The target was the methylated-DNA-[protein]-cysteine S-methyltransferase DNA binding domain-containing protein from Cyanophyceae.

Target sequence: MAKSAAFARIKSQVLTLTYSIPVGRVSTYRSLGEHLDVMPRHVAYILTTLKEEEKADLPWYRVVSDNGAVSAPNPVKAKAQMELLAAEGVAIGPQKTILNFAAIFVAAPDLASGIPPQKRSHPAPELSD

Starting binder sequence: MKKTKEEIKERFEEIIRLVFGPDPDNESPEADKAIKEFHEMIDEGYSREELIEFIIEVFGRKFDPKDKEFFLDSVDYIFEDDD

Predicted complex (target, then binder):
């Protein structure tokens, strides 16, 4: 069905953008969401519902909240996210916030992903009715 | 082969925790409550049609239109194997 294919496409694009984030760099749910024309919570939804085999080679931990907050709602994932970031040299402060966020942030349009800015379904709102 | 109520529940529990997190960019108190209720309906074993009705009536009225579209697509994705 077209609806199932649409979700699958957006999921694939989130994964591709996430994969393109360089080691030691981060992006945000908001930046990815704006690039794909979805809400930040939709990006977060996709990244947190991945099965373990889908996460194996994906740097899901390089996607954080705005201003560098590491705010994964699952405590196990929050700890793992901070550990994986720290292993890449990302300094995280006592409030689970990346200390040098502005220096390591990469906006989605600047990622070498091959995905141009997207526009979801966009009917013309003219006199068609 | 078919997804069980428990498999659907596990999947949505992770979603609920993410969406209700303290992320300012990812947060709307009304959306958080709606998604929590949506998750509870899945845990209770509501049908595909009942979930679609909830999304249309709740997300389709007060929230960003992208929420309605996205969550309708996610329901189709979840139930794809249950035909």
């Amino acid at each position: 069905m077209a609806k199932s294919a649409a979700f699958a496409r957006i999921k694939s694009q989130v994964l591709t953008l996430t994969y393109s984030i360089p080691v030691g760099r981060v992006s945000t749910y908001r930046s990815l969401g704006e690039h794909l024309d979805v809400m930040p919570r939709h990006v977060a939804y996709i990244l947190t519902t991945l099965k373990e085999e889908e996460k194996a080679d994906l740097p899901w931990y390089r996607v954080v909240s705005d201003n560098g907050a590491v705010s994964a709602p699952n405590p196990v994932k929050a700890k793992a996210q901070m550990e994986l970031l720290a292993a890449e040299g990302v300094a995280i402060g006592p409030q689970k916030t990346i200390l040098n966020f502005a220096a390591i942030f990469v906006a989605a349009p600047d990622l070498a992903s091959g995905i141009p800015p997207q526009k979801r379904s966009h009917p013309a709102p003219e006199l068609s009715d | 082969m078919k997804k069980t109520k428990e498999e659907i529940k596990e999947r949505f529990e992770e979603i609920i925790r993410l969406v209700f997190g303290p992320d300012p960019d990812n947060e709307s108190p009304e959306a958080d409550k709606a998604i929590k209720e949506f998750h509870e309906m899945i845990d209770e074993g509501y049908s595909r049609e009942e979930l679609i009705e909830f999304i249309i009536e709740v997300f389709g009225r007060k929230f960003d239109p992208k929420d309605k579209e996205f969550f309708l697509d996610s329901v189709d994705y979840i139930f794809e194997d249950d035909d």

All structures and effects on binding were predicted by a model, and none was measured.

## Mutant 1: L72E

Binder L72, in helix 4, had no lasting contact with the target. Carrying L72E, the design was predicted to bind more strongly than the starting binder, and it became the current lead. E72 made no lasting contact either, but the binder shifted, so that E14 hydrogen-bonded to target N74 and L18 met target Y45. The benefit was presumably indirect.

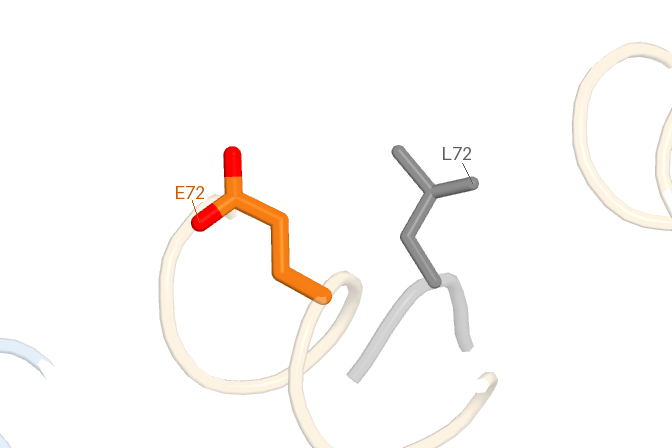
L72E, with the two binders superposed and no target residue in range; close-ups show old side chains in gray, new ones in orange and target residues in blue. Each close-up shows one of several predicted models, with close polar atoms joined by dashes; the text goes by what most predictions agree on, which may be fewer bonds.

## Mutant 2: L18E/D67E/E69D/Y77W

Binder L18, in helix 1, lay against target A44, Y45 and P73. In helix 4, D67 formed a salt bridge with target R41 and a hydrogen bond to H42, while E69 grazed target S4 and F7. Binder Y77 touched target T49 and hydrogen-bonded to K77.

The model judged L18E/D67E/E69D/Y77W beneficial for binding, and all four changes were kept. E18 hydrogen-bonded to target T48, E67 preserved both polar links, D69 lost contact, and W77 covered target T48 and T49. The new hydrogen bond and broader ring may have helped, but their contributions were not separated.

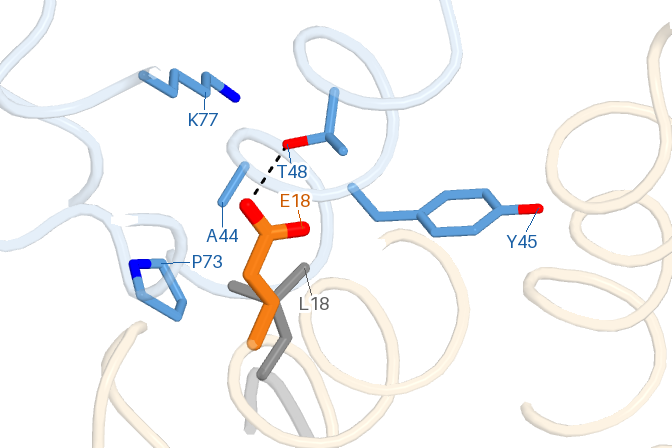
L18E beside target A44, Y45, T48 and P73.

## Mutant 3: E18W/P22V

Binder E18 touched target A44 and hydrogen-bonded to T48, while loop residue P22 brushed target P40 and R41. E18W/P22V weakened predicted binding and was set aside. W18 kept the hydrogen bond and reached target Y29, A72 and P73, whereas V22 lost contact. As the binder moved, V19 and F70 left target Y45 and F71 left target R41, possibly outweighing the tryptophan's gains.

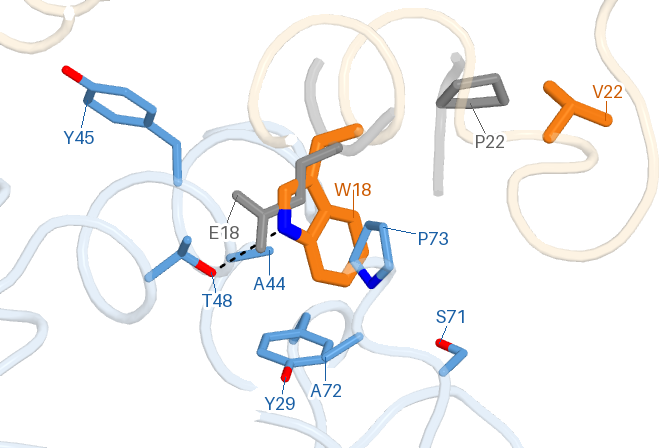
E18W/P22V with target Y29, A44, T48, A72 and P73.

## Mutant 4: D69E

Binder D69 had no persistent target contact. With D69E, predicted binding fell far below that of the current lead, and no reliable complex emerged. The contacts did not explain this, particularly as earlier designs had tolerated glutamate here.

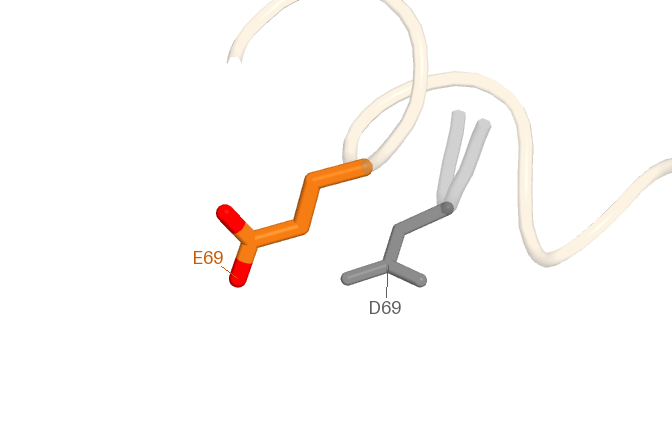
D69E, with no target residue near enough to draw.

## Mutant 5: E18L/G21P/F71I/E80M

Binder E18 hydrogen-bonded to target T48, and F71 rested against target R41, H42 and Y45. In the loops, G21 grazed target R41 and E80 grazed target K51. Carrying E18L/G21P/F71I/E80M, the binder was expected to bind far more weakly and could not be placed reliably. Losing the F71 ring or stiffening the loop with proline might have been responsible, but neither was tested alone.

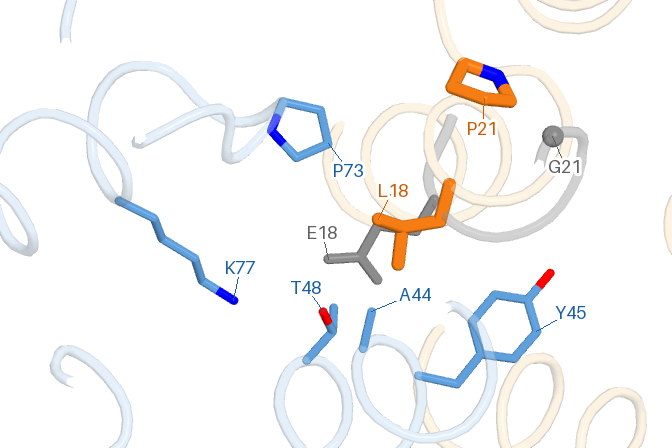
E18L/G21P with target A44, Y45, T48 and P73.

## Mutant 6: E18W/P22V/P65R

Binder E18 still met target A44 and T48, P22 skimmed target P40 and R41, and P65, in helix 4, had no regular partner. For predicted binding, E18W/P22V/P65R was beneficial, and this mutant became the current lead.

W18 spread across target Y29, A44, S71, A72 and P73 and hydrogen-bonded to T48. Neither V22 nor R65 held a contact, although binder F63 now reached target R41. Only P65R distinguished this design from mutant 3, so it made the difference in this background, perhaps by letting the start of helix 4 settle differently.

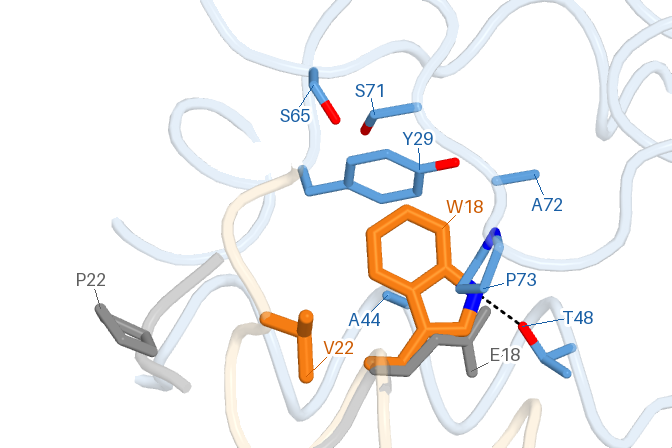
E18W/P22V from this mutant, with target Y29, A44, T48, S71, A72 and P73.

## Mutant 7: N26W/K68R

Neither binder N26, in the loop after helix 1, nor K68, in helix 4, engaged the target consistently. N26W/K68R greatly strengthened predicted binding, and both changes were carried forward.

W26 lay against target Y29, P40, S71 and P73 and hydrogen-bonded to S65, while binder D23 gained contact with target P40 and S65. R68 remained unengaged. An indole suits tyrosine and proline surfaces and can also donate a hydrogen bond, making W26 the likelier contributor, though it was never tested alone.

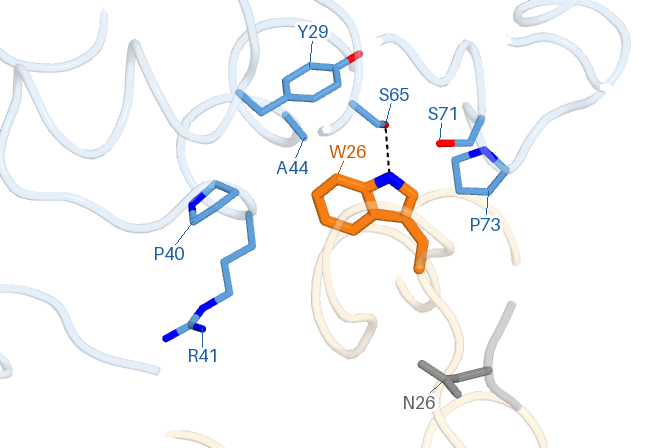
N26W with target Y29, P40, S65, S71 and P73, the two binders superposed.

## Mutant 8: F70H/D73Q

Binder F70 sat among target F7, I10, H42, Y45 and I46, and D73 formed a salt bridge with target K3. Under F70H/D73Q, computed binding dropped far below that of the current lead, with no dependable binding position. A polar ring in a largely hydrophobic patch and the loss of a charge pair were both plausible causes.

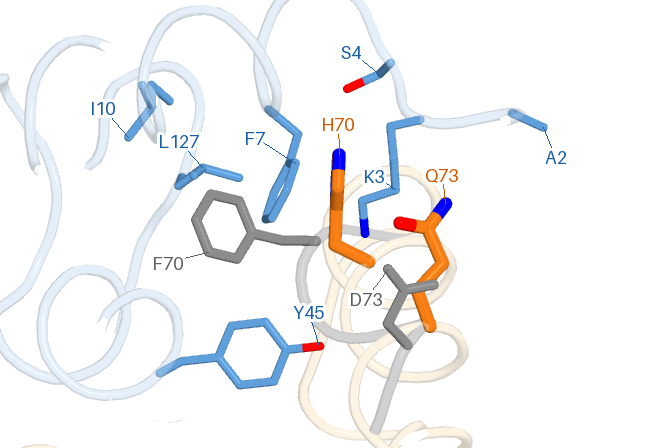
F70H/D73Q superposed on the current lead, with target K3, F7, I10 and Y45.

## Mutant 9: K62I

Binder K62, in helix 3, had no stable target contact. Carrying K62I, the design was predicted to be a far weaker binder. I62 only grazed target R41, but the binder moved: V19 and F20 met that arginine, while E14 lost target N74 and W18 lost target A44. This rearrangement may have been costly, although the contacts did not show what prompted it.

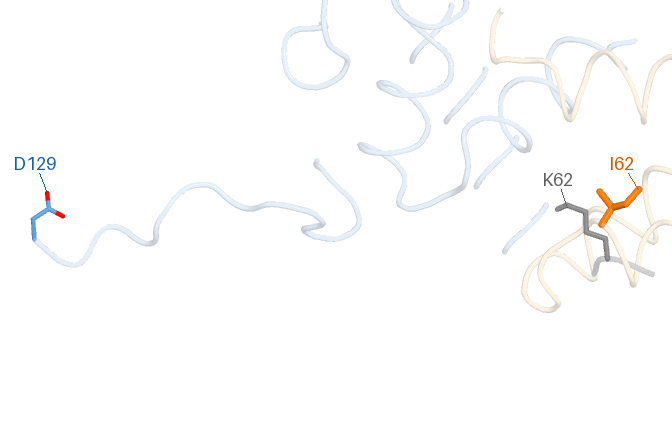
K62I with target D129.

## Mutant 10: E14Q/D23Y/D83S

Binder E14 formed a salt bridge with target K77 and a hydrogen bond to N74. D23 touched target P40 and S65 and hydrogen-bonded to the backbone of D66, despite their like charges, while terminal D83 brushed target K51. E14Q/D23Y/D83S was highly detrimental to modelled binding and left the complex unresolved. The lost salt bridge or added loop bulk may have outweighed any relief of repulsion.

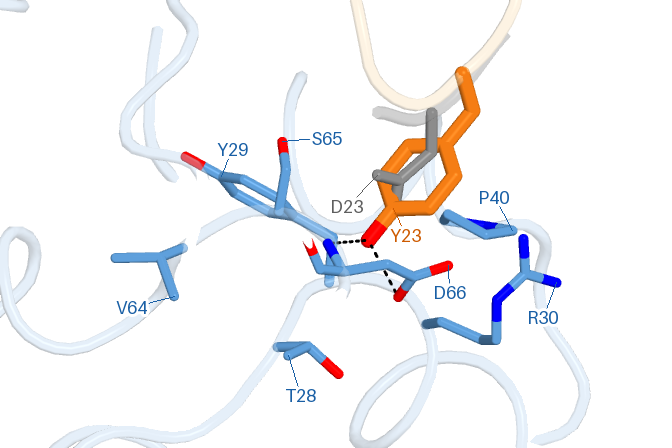
D23Y with target Y29, P40, S65 and D66.

## Mutant 11: E72L

Binder E72 now lightly touched target A2, K3 and Y45. E72L sharply weakened predicted binding, and no convincing complex formed. This reversal agreed with mutant 1. An acid may suit the surroundings of target K3 better than leucine does, although no salt bridge from E72 was seen.

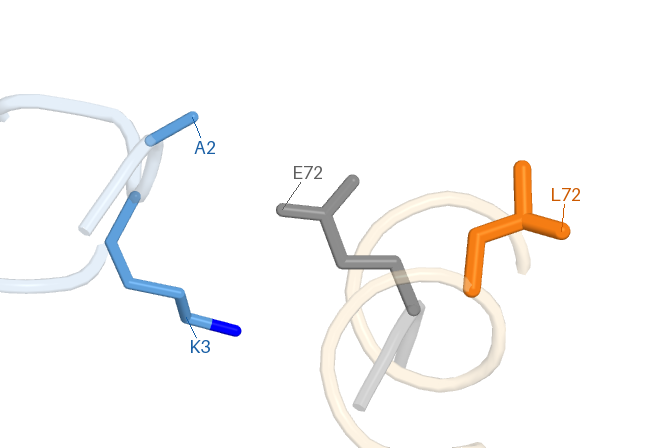
E72L superposed on the current lead, with target A2 and K3.

## Mutant 12: R17Y/V19Q/F63Y

In helix 1, binder R17 leaned on target P73 and V19 skimmed target R41 and Y45, while loop residue F63 lay against target R41. With R17Y/V19Q/F63Y, expected binding fell steeply and the binder's placement became uncertain. Adding polar groups near target R41 might have disturbed the packing, but no single change could be blamed.

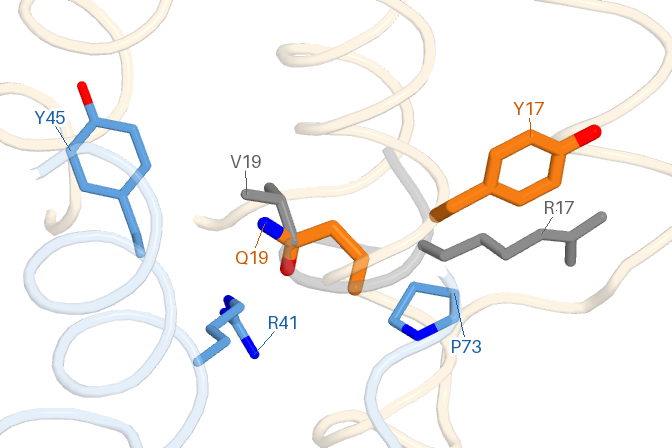
R17Y/V19Q with target R41, Y45 and P73.

## Mutant 13: E67L/F70Y

Binder E67 paired with target R41 and hydrogen-bonded to H42, and F70 occupied the patch around target F7 and I46. Carrying E67L/F70Y, the binder was predicted to bind far more weakly, without a trustworthy arrangement. Leucine could supply neither polar link, and the tyrosine hydroxyl may have fitted poorly among nonpolar side chains.

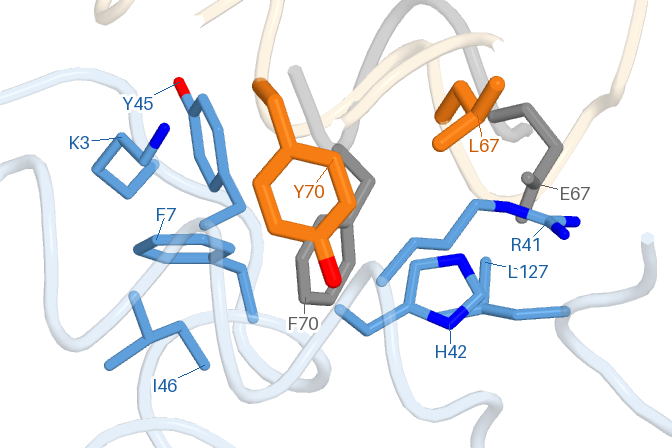
E67L/F70Y superposed on the current lead, with target F7, R41, H42, Y45 and I46.

## Mutant 14: P24S/F70S/E72D/S74M

Binder P24 touched target D66, and backbone hydrogen bonds linked it to target S71 and binder S74 to target Y45. F70 filled the hydrophobic patch, and E72 lay near target K3. The model found P24S/F70S/E72D/S74M strongly detrimental to binding and gave no credible complex. Serine probably left the F70 site underfilled, though the other changes could also have mattered.

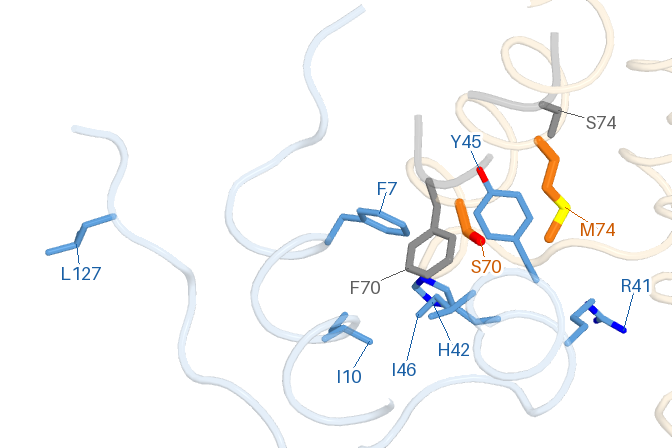
F70S/S74M with target F7, I10, H42, Y45 and I46.

## Mutant 15: D23L/D73L

Binder D23 hydrogen-bonded to the backbone of target D66, and D73 paired with target K3. D23L/D73L greatly weakened computed binding, leaving no reliable placement. Like the earlier replacements at these positions, leucine removed the carboxylates, suggesting that at least one was needed.

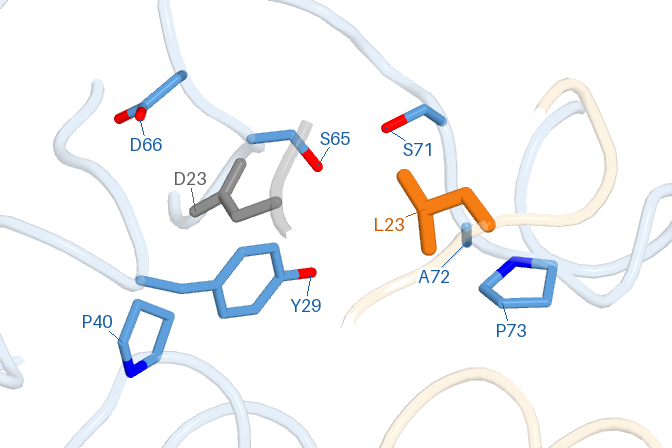
D23L superposed on the current lead, with target P40, S65 and D66.

## Mutant 16: R17Y/E67L

Binder R17 rested on target P73, and E67 engaged target R41 and H42. With R17Y/E67L, predicted binding was far below that of the current lead. Y17 retained its contact, but L67 disengaged, binder F71 lost target R41 and H42, and W26 lost target Y29. Removing the acid was the likelier cause, although R17Y may have contributed.

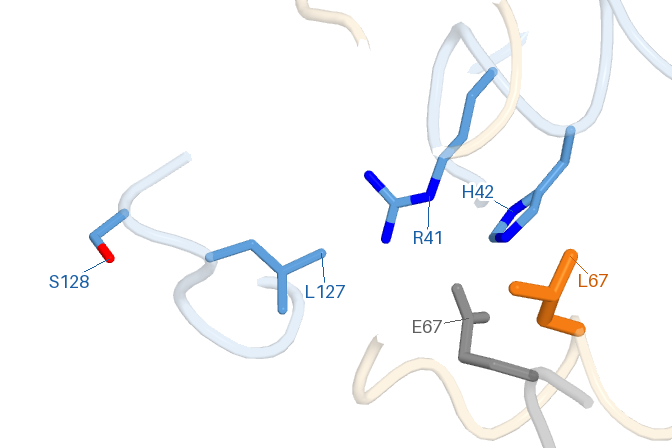
E67L with target R41 and H42.

## What the predictions favored

Mutant 7 was the best design, with a confidently modelled interface and far stronger predicted binding than the starting binder. It carried L18W/P22V/N26W/P65R/D67E/K68R/E69D/L72E/Y77W.

Final binder sequence: MKKTKEEIKERFEEIIRWVFGVDPDWESPEADKAIKEFHEMIDEGYSREELIEFIIEVFGRKFDRKERDFFEDSVDWIFEDDD

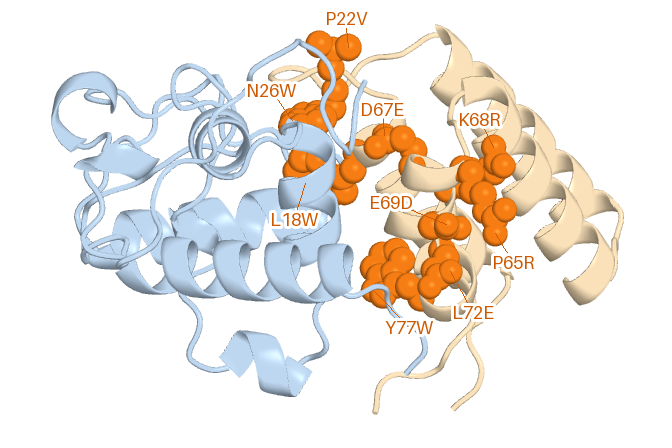
The final complex, with the target pale blue, the binder pale orange and side chains differing from the start as orange spheres.

The predictions favored aromatic side chains at the center of the interface. Binder F70 and F71 covered the target surface formed by F7, I10, R41, H42, Y45 and I46. Binder W18 and W26 shared target Y29 and P73, each adding a hydrogen bond, and W77 covered target T48 and T49. Around these, the model favored acids: binder E14 opposite target K77, E67 opposite target R41 and H42, D73 opposite target K3, and D23 beside the backbone of target D66.

Changes to avoid, judged mostly from combined mutants, were neutralizing those acids and making F70 or F71 smaller or F70 more polar. Positions with little direct contact also mattered, as the predictions preferred binder K62 to isoleucine, R65 to proline, D69 to glutamate and E72 to leucine.